# Designing a nanobody against YdfA

The target was the YdfA protein from Enterobacterales.

Target sequence: MDEKEVNFSLSYEQLTRIAEERIRECNLDKNGYLYGRELEKASALLLFWHRLAISGYTRVTGNERVEADLARLKALIVGKEV

Starting nanobody, numbered sequentially along the chain: QWQLVESGGGLVQAGGSLRLSCTASGFTSSNYVMGWYRQTAGNEREWVAFIFFKEFTVYADSVKGRFTISRDNAKNTVYLQMNSLKPEDTAVYYCAAFVVTGGGDHDYWGQGTPVTVSS

Backbone model:
Amino acid sequence: MDEKEVNFSLSYEQLTRIAEERIRECNLDKNGYLYGRELEKASALLLFWHRLAISGYTRVTGNERVEADLARLKALIVGKEV
Amino acid sequence: QWQLVESGGGLVQAGGSLRLSCTASGFTSSNYVMGWYRQTAGNEREWVAFIFFKEFTVYADSVKGRFTISRDNAKNTVYLQMNSLKPEDTAVYYCAAFVVTGGGDHDYWGQGTPVTVSS
Repeated sequence: MDEKEVNFSLSYEQLTRIAEERIRECNLDKNGYLYGRELEKASALLLFWHRLAISGYTRVTGNERVEADLARLKALIVGKEV
Repeated sequence: QWQLVESGGGLVQAGGSLRLSCTASGFTSSNYVMGWYRQTAGNEREWVAFIFFKEFTVYADSVKGRFTISRDNAKNTVYLQMNSLKPEDTAVYYCAAFVVTGGGDHDYWGQGTPVTVSS
């Protein structure tokens, strides 16, 4: 019985939506006592999403879509500081 | 194994400036979350500033506009430039690093560096 690599697919949009949903589940109320811990969770989700996005998005120069979504997701985490 | 070493704390008069440094060793990636926390006696540690991948930063409201966090990834060093210091900034400042791996989340802390701001 042969065991082969299991391939599956997510569209970039599905991946990004899943990441966004998980980030929005973090309690990022800056007045909250747990803000630092929730920020760490959101930051880790953003980092993981970004690593997956650049791994699957193979364009050589600037991934304009990825950079735009990075800025948008970052704004969900820390607010509009741009 | 991850080790964090802080430096730069000390005694300073109100209105003065200090620059804290935190050097990480044992890290294999420059894309981890680092930040600064501070703690006064009898209280929980409170967050001060974070820097994460792509040099994104966030600050506690109490320090925004006065403190600046930055990172030199080539040296695995994070800096906290503290300007316009106030007596309420007196605390032990801790560097922290947060690493997410397939084996779980890991929090690493330095030993702390005392900062005293006199009026």

All structures and outcomes described here came from computational prediction, and none was confirmed by experiment.

## The binder's three loops

Step 1 swapped the binder's valine 100 to methionine in CDR3, where the valine only grazed target Ala44. The predicted binding call was no change, so the starting sequence remained the working design. The methionine variant could not be placed reliably on the target, which left the behavior of the longer side chain unknown.

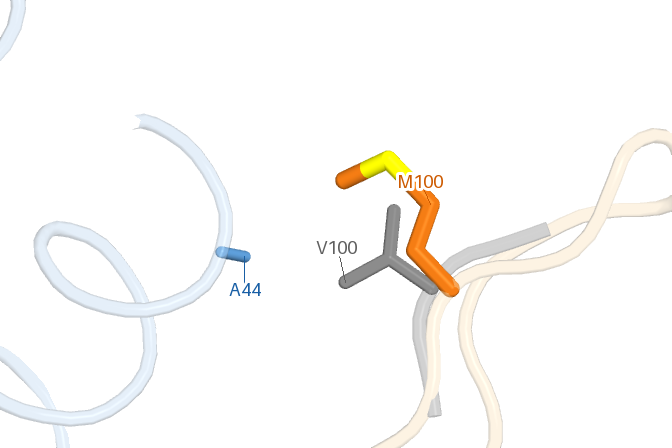
Valine 100 to methionine, overlaid on the earlier pose, with the old side chain in gray, the new one in orange and target Ala44 in blue. Dashes in these pictures mark polar contacts in a single prediction; only those that persist from model to model count as bonds in the text.

Step 2 combined valine 33 to tyrosine in CDR1, phenylalanine 56 to leucine and threonine 57 to tyrosine in CDR2, and phenylalanine 98 to asparagine in CDR3. Val33 and Thr57 had brushed target Ser43 and Val78, respectively. Phe56 had rested on target Leu70 and Lys74, and Phe98 on target Glu40. With these swaps present, the binder's hold was predicted to loosen, and they were dropped. No dependable pose emerged. Removing two packed aromatic rings may have contributed, but no swap was isolated.

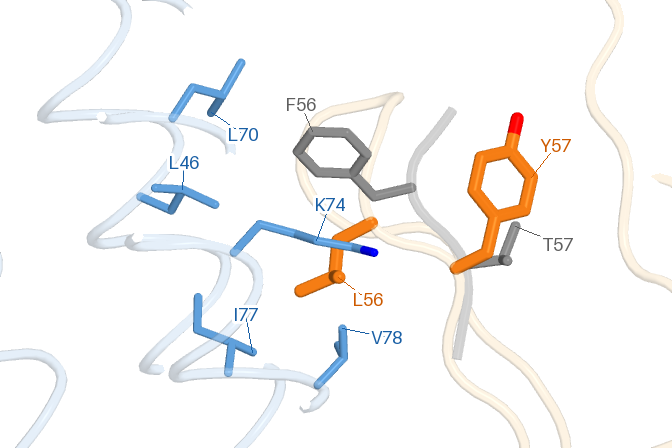
Phenylalanine 56 to leucine and threonine 57 to tyrosine, overlaid on the earlier pose near target Leu70, Lys74 and Val78.

Step 3 changed phenylalanine 50 to tryptophan in CDR2, where the ring lay against target Gly36 and Leu39. The variant was predicted to lose affinity and was set aside. Its placement was uncertain. Glycine lets a ring approach a helix backbone closely, and the larger indole may have fitted that spot less well.

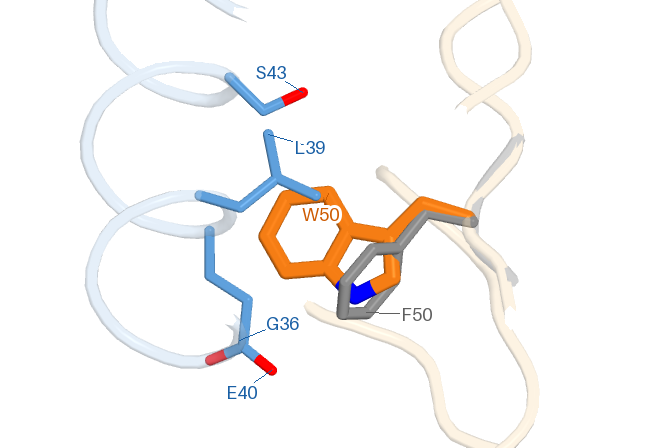
Phenylalanine 50 to tryptophan, overlaid on the earlier pose beside target Gly36, Leu39, Glu40 and Ser43.

## Around the target helix bearing Leu39 and Glu40

Step 4 swapped tyrosine 32 to histidine in CDR1. The tyrosine had made no lasting contact with the target. With histidine included, the binder was predicted to outbind the working design, and it took over that role. His32 formed a hydrogen bond to target Glu40, as did the backbone of binder Val33, while binder Val100 settled against target Lys41. The compact imidazole probably offered a donor at a suitable distance from the carboxylate and let the neighboring backbone approach.

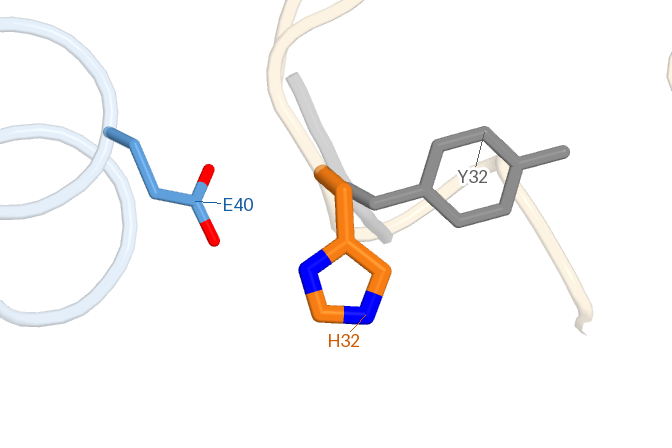
Tyrosine 32 to histidine beside target Glu40, with the old binder overlaid on the new pose.

Step 5 changed phenylalanine 50 to serine, phenylalanine 52 to aspartate, phenylalanine 56 to leucine and phenylalanine 98 to methionine. In the new working design, Phe50 covered target Tyr35, Gly36 and Leu39, and Phe52 met target Leu39, Ser43, Ile77 and Val78. Phe56 lay on target Leu46, Leu70 and Lys74, and Phe98 on target Gly36, Arg37 and Glu40. The set was expected to weaken binding greatly and was discarded. It gave no trustworthy pose, perhaps because so much nonpolar surface had been removed at once.

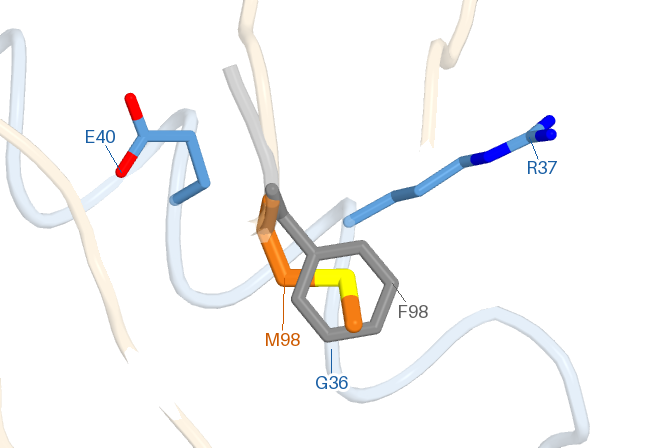
Phenylalanine 98 to methionine, overlaid on the earlier pose near target Gly36, Arg37 and Glu40.

Step 6 brought histidine 32 to lysine, valine 33 to histidine, phenylalanine 56 to tyrosine and aspartate 107 to tyrosine. His32 and the Val33 backbone had bonded to target Glu40, Phe56 had touched target Leu46, Leu70 and Lys74, and Asp107 in CDR3 had formed a salt bridge with target Arg37. The computed binding call was a large loss, and the working design stood. The new contacts were unclear, though tyrosine could not have preserved the charge pairing.

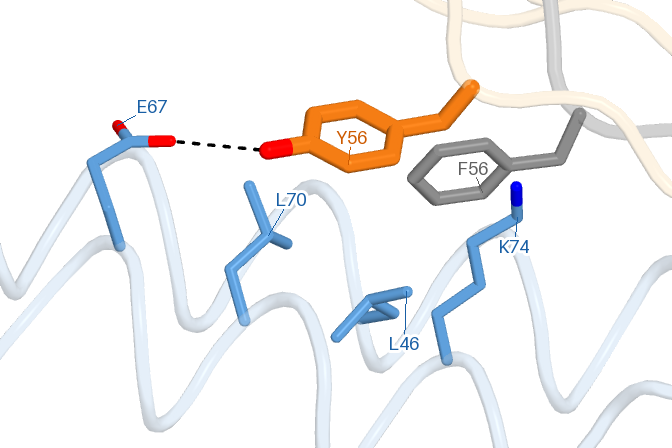
Phenylalanine 56 to tyrosine among target Leu46, Glu67, Leu70 and Lys74.

Step 7 swapped valine 58 to proline in CDR2, where the valine lightly touched target Lys30, Tyr35, Leu39 and Val78. With proline present, the modelled hold loosened, so valine stayed. No reliable pose was found, and such faint contacts explained little. Proline lacks a backbone NH and may have disturbed the binder's own strand.

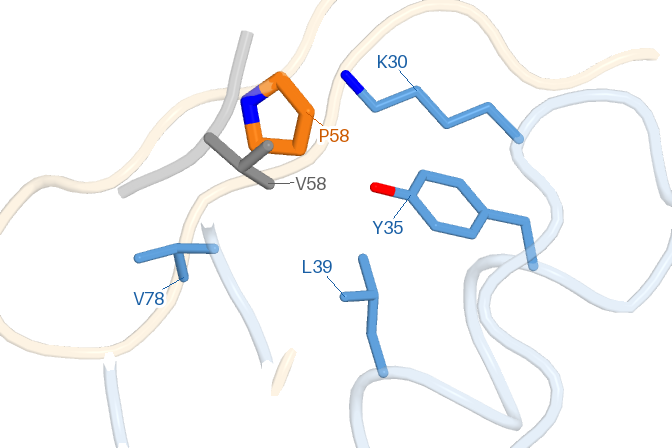
Valine 58 to proline near target Lys30, Tyr35, Leu39 and Val78.

Step 8 combined valine 33 to alanine, phenylalanine 52 to tyrosine, valine 100 to isoleucine and aspartate 107 to threonine. Val33 had leaned on target Leu39 and Glu40, and Phe52 had reached from target Leu39 to Val78. Val100 had met target Glu40 and Lys41, and Asp107 had paired with target Arg37. The variant was predicted to lose much affinity and was not kept. Its geometry was unresolved, but thinner packing and the missing salt bridge were plausible causes.

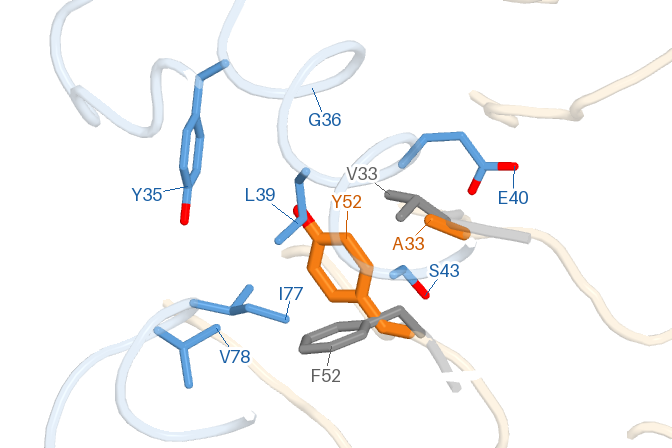
Phenylalanine 52 to tyrosine and valine 33 to alanine, overlaid on the earlier pose near target Leu39, Glu40, Ser43 and Val78.

## CDR2 and the nonpolar face of the target helices

Step 9 changed valine 33 to tyrosine, phenylalanine 53 to tryptophan, phenylalanine 56 to isoleucine and threonine 57 to isoleucine. Val33 had sat against target Leu39 and Glu40, Phe53 against target Leu46, Leu47 and His50, and Phe56 against target Leu46, Leu70 and Lys74. Thr57 had skimmed target Val78. As long as these swaps were included, the binder was predicted to fall far short of the working design, which was retained. No clear pose resulted, and crowding at positions 33 and 53 was only one possible reason.

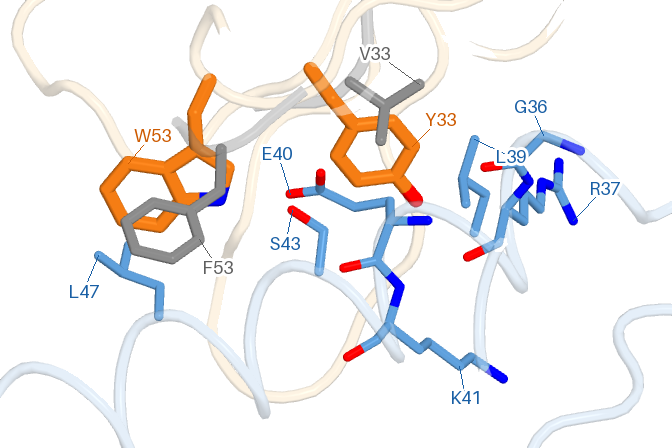
Valine 33 to tyrosine and phenylalanine 53 to tryptophan, overlaid on the earlier pose along target Leu39, Glu40, Ser43 and Leu47.

Step 10 swapped only phenylalanine 52 to glutamate, replacing the ring that lay among target Leu39, Ser43, Ile77 and Val78. The swap was expected to weaken binding sharply and was rejected. The variant could not be positioned with confidence. Burying a carboxylate strips away its water, and this mostly nonpolar patch probably offered little in return.

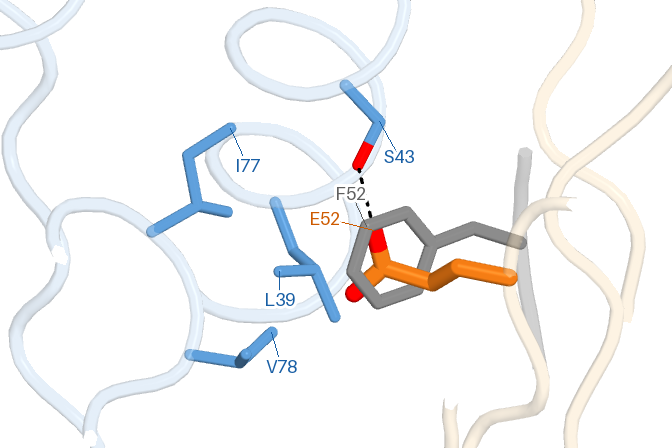
Phenylalanine 52 to glutamate among target Leu39, Ser43, Ile77 and Val78.

Step 11 joined valine 33 to leucine, phenylalanine 52 to methionine, phenylalanine 53 to proline and phenylalanine 98 to tryptophan in one variant. Val33 and Phe52 had shared target Leu39, Phe53 had covered target Leu46, Leu47 and His50, and Phe98 had covered target Gly36, Arg37 and Glu40. The predicted binding call was a heavy loss, and the variant was dropped. Without a credible pose, the loss could not be traced to any one swap.

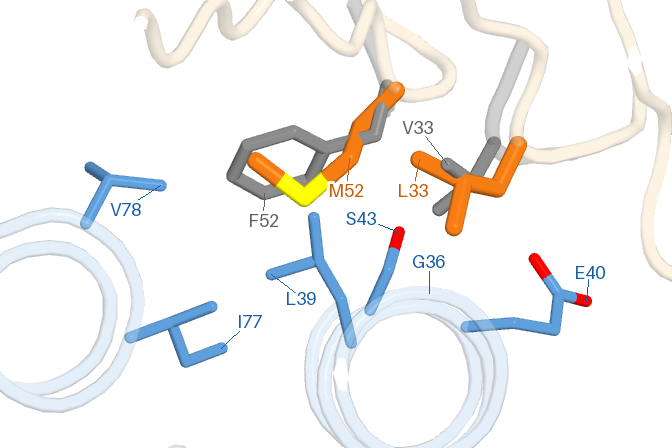
Phenylalanine 52 to methionine and valine 33 to leucine near target Leu39, Glu40, Ile77 and Val78.

Step 12 tried phenylalanine 53 to proline alone, again removing the ring from target Leu46, Leu47 and His50. With just this swap present, the hold was predicted to tighten, and the variant became the working design.

Pro53 touched only target Leu47, and binder Phe56 lost target Leu70. However, binder Lys54 now reached target Leu47, and binder Tyr37 hydrogen-bonded to the backbone of target Tyr33 and Gly36. The small, rigid proline may have shaped the CDR2 turn and let the nanobody seat differently. The loss in step 11 therefore probably arose from the other swaps or their combination with proline.

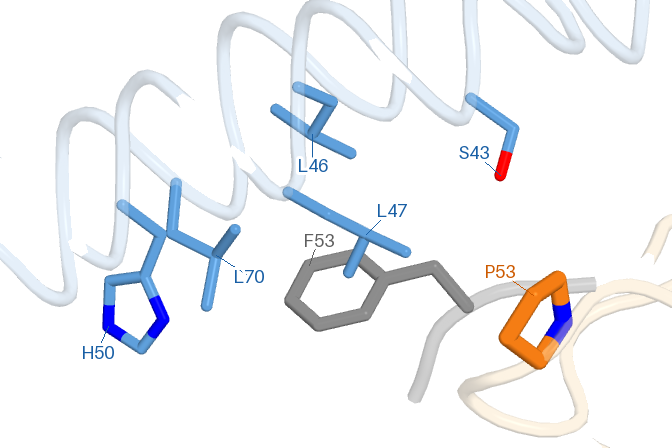
Phenylalanine 53 to proline near target Ser43, Leu46, Leu47 and His50.

Step 13 combined phenylalanine 52 to leucine, lysine 54 to phenylalanine, phenylalanine 56 to leucine and, in CDR3, aspartate 105 to leucine. Phe52 had contacted target Leu39, Ser43, Ile77 and Val78, and Lys54 target Leu47. Phe56 had contacted target Leu46, Lys74 and Val78, and Asp105 target Arg37. The variant was predicted to gain affinity, and all four swaps entered the working design.

Phe54 spread across target Leu46, Leu47, His50, Leu70 and Lys74, much of the surface once covered by binder Phe53. Leu52 kept target Leu39, Leu56 kept target Lys74 and Val78, and Leu105 lay along target Arg37 and Lys41, whose long side chains offer nonpolar stems. Binder Pro53 gained target Ser43, while target Glu40 gained packing from binder His32 and a hydrogen bond from the binder's Val100 backbone. Binder Tyr37 lost its bond to target Gly36, and binder Val100 and Trp109 left target Lys41 and Tyr33, respectively. A broad ring flanked by smaller leucines may have suited the nonpolar face, although the credit belonged to the whole set.

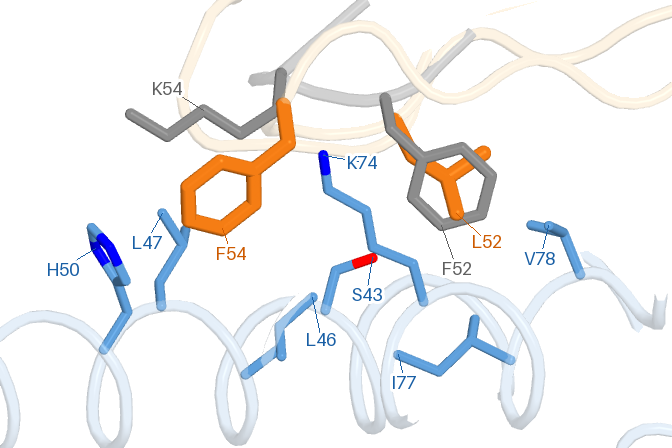
Lysine 54 to phenylalanine and phenylalanine 52 to leucine near target Leu46, Leu47, His50, Lys74 and Val78.

## The Arg37 and Glu40 patch and the interface rim

Step 14 changed threonine 28 to proline, histidine 32 to tyrosine, valine 100 to threonine and threonine 101 to arginine. Neither original threonine had a persistent target contact, whereas His32 and the Val100 backbone bonded to target Glu40. With these swaps included, predicted binding tracked the working design closely, and they were not adopted. Pro28 and Arg101 found no steady partner. Tyr32 merely grazed target Glu40, but Thr100 kept the backbone bond and added one through its hydroxyl, possibly compensating for the histidine.

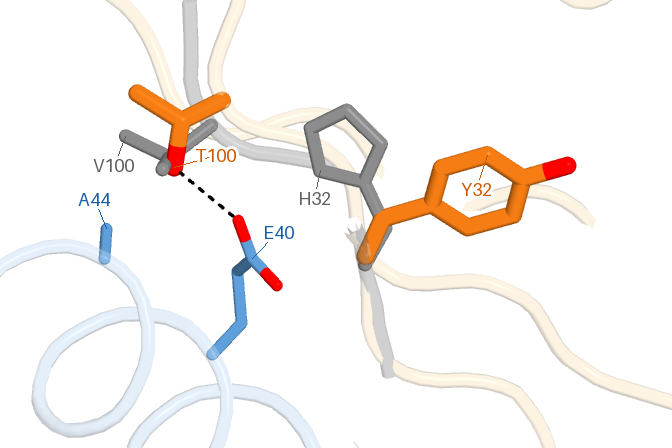
Valine 100 to threonine and histidine 32 to tyrosine beside target Glu40 and Ala44.

Step 15 introduced phenylalanine 50 to tryptophan, leucine 56 to phenylalanine, phenylalanine 98 to tryptophan and valine 100 to isoleucine. Phe50 had rested on target Tyr35, Gly36 and Leu39, Leu56 on target Lys74 and Val78, Phe98 on target Gly36, Arg37 and Glu40, and Val100 on target Glu40. The set was expected to weaken binding greatly and was discarded.

Each new residue kept those partners, Phe56 added target Leu46 and Leu70, and binder Val58 gained target Tyr35. Yet binder Phe54 left target Lys74, and binder Asp107 lost both its packing and its salt bridge with target Arg37. The added bulk may have preserved local contacts at the expense of others farther away.

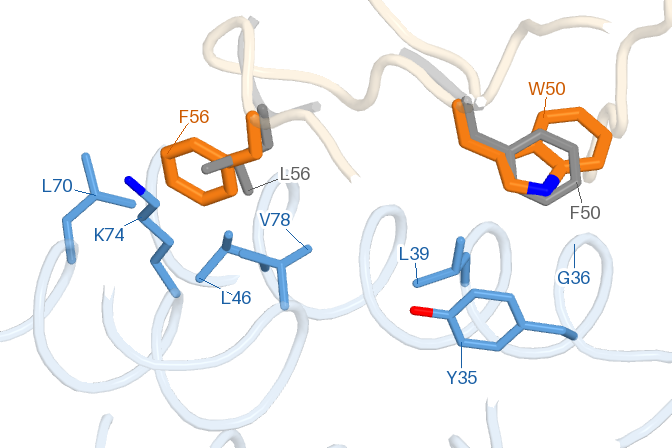
Phenylalanine 50 to tryptophan and leucine 56 to phenylalanine near target Tyr35, Leu39, Leu70 and Lys74.

Step 16 swapped serine 30 to glycine, at a CDR1 position with no stable target contact. The computed binding call was no change, and serine stayed. Glycine made no stable contact either, suggesting that this position contributed little to the interface.

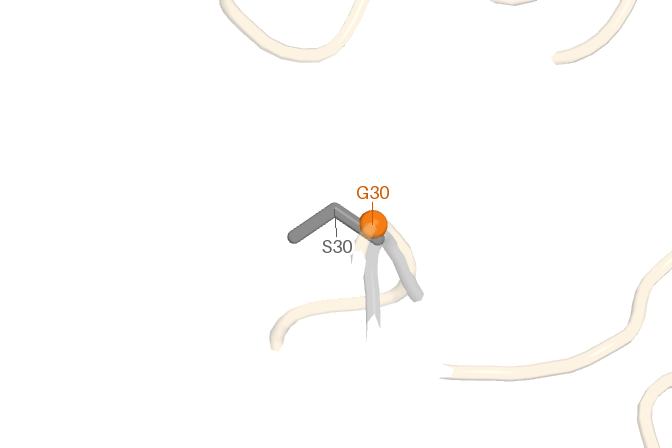
Serine 30 to glycine, with no target residue near enough to be drawn.

Step 17 revisited valine 100 to methionine, now that the valine lay against target Glu40 and bonded to it through the backbone. With methionine present, the hold was predicted to stay about the same, so valine remained. Met100 kept those contacts and extended to target Lys41 and Ala44. The backbone bond, available to either residue, probably mattered more than the extra reach.

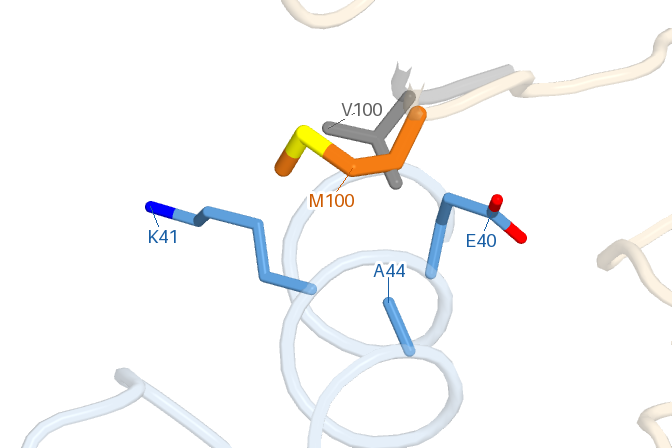
Valine 100 to methionine beside target Glu40, Lys41 and Ala44.

Step 18 combined histidine 32 to asparagine, valine 33 to serine, phenylalanine 50 to tryptophan and aspartate 107 to tyrosine. His32 and Val33 had held target Glu40, Phe50 had covered target Tyr35, Gly36 and Leu39, and Asp107 had paired with target Arg37. The variant was predicted to lose a great deal of affinity and was set aside. It yielded no convincing pose. Tryptophan at position 50 had been unfavorable alone, and removing the salt bridge may have added to that cost.

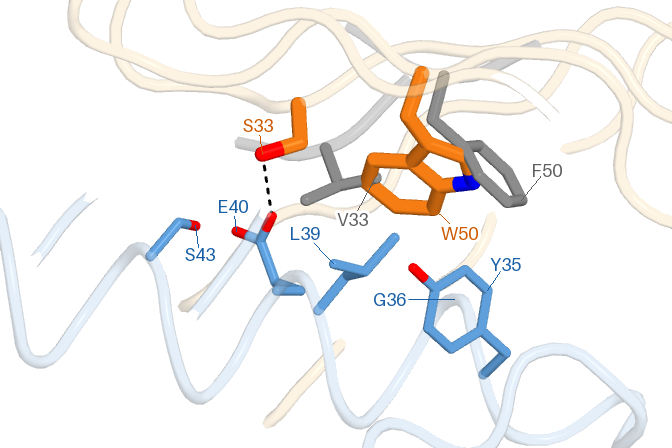
Phenylalanine 50 to tryptophan and valine 33 to serine near target Tyr35, Gly36, Leu39 and Glu40.

Step 19 changed histidine 32 to asparagine, leucine 56 to tryptophan, phenylalanine 98 to arginine and leucine 105 to tryptophan. His32 had bonded to target Glu40, Leu56 had touched target Lys74 and Val78, and Phe98 and Leu105 had both pressed against target Arg37. As long as these swaps were included, the binder was predicted to underperform the working design by a wide margin, and they were dropped. The pose was uncertain, but an arginine near target Arg37 may have been repelled, and the tryptophans may have lacked room.

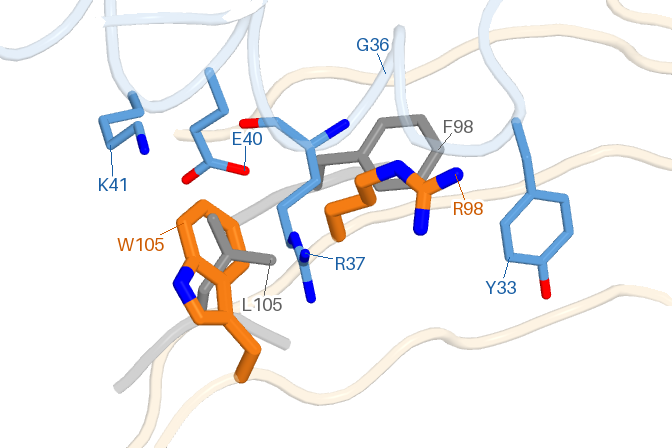
Phenylalanine 98 to arginine and leucine 105 to tryptophan near target Tyr33, Arg37, Glu40 and Lys41.

## The whole interface

The best design overall came from step 13 and carried His32, Leu52, Pro53, Phe54, Leu56 and Leu105. It was predicted to bind far better than the starting nanobody, with a confidently modelled interface.

Final sequence: QWQLVESGGGLVQAGGSLRLSCTASGFTSSNHVMGWYRQTAGNEREWVAFILPFELTVYADSVKGRFTISRDNAKNTVYLQMNSLKPEDTAVYYCAAFVVTGGGLHDYWGQGTPVTVSS

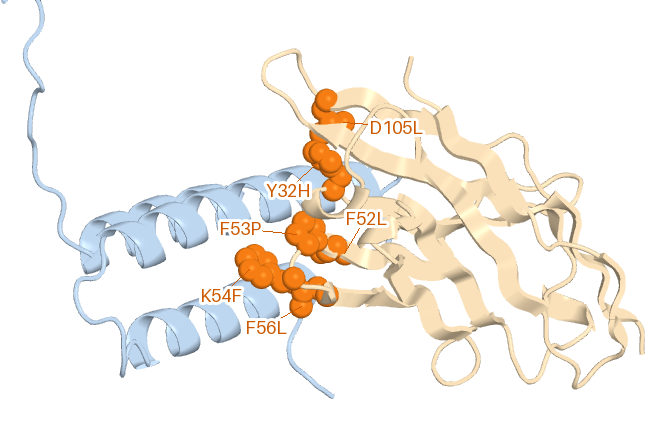
The final complex, with the target in pale blue, the binder in pale orange and the side chains that differ from the start as orange spheres.

The predictions favored nonpolar coverage of the target helices by CDR2. In the best arrangement, a compact Pro53 met target Ser43 and Leu47, aromatic Phe54 covered the patch around target Leu46 and Leu70, and Leu52 and Leu56 reached target Leu39 and Val78, respectively. Of these swaps, only the proline showed a benefit in isolation. Binder Phe50 and Phe98 lay over target Gly36, while framework Trp47 rested on target Lys30 and Tyr35.

They also favored partners for the target's charges. Target Glu40 took hydrogen bonds from binder His32 and the backbones of binder Val33 and Val100. Target Arg37 paired with the binder's acidic Asp107, with Leu105 alongside. Binder positions 28, 30, 100 and 101 tolerated some changes without gain.

The predictions argued against glutamate at binder position 52, tryptophan at 50 and proline at 58, each unfavorable on its own. Less specifically, they disfavored every combination that replaced the binder's small Val33, aromatic Phe98 or acidic Asp107.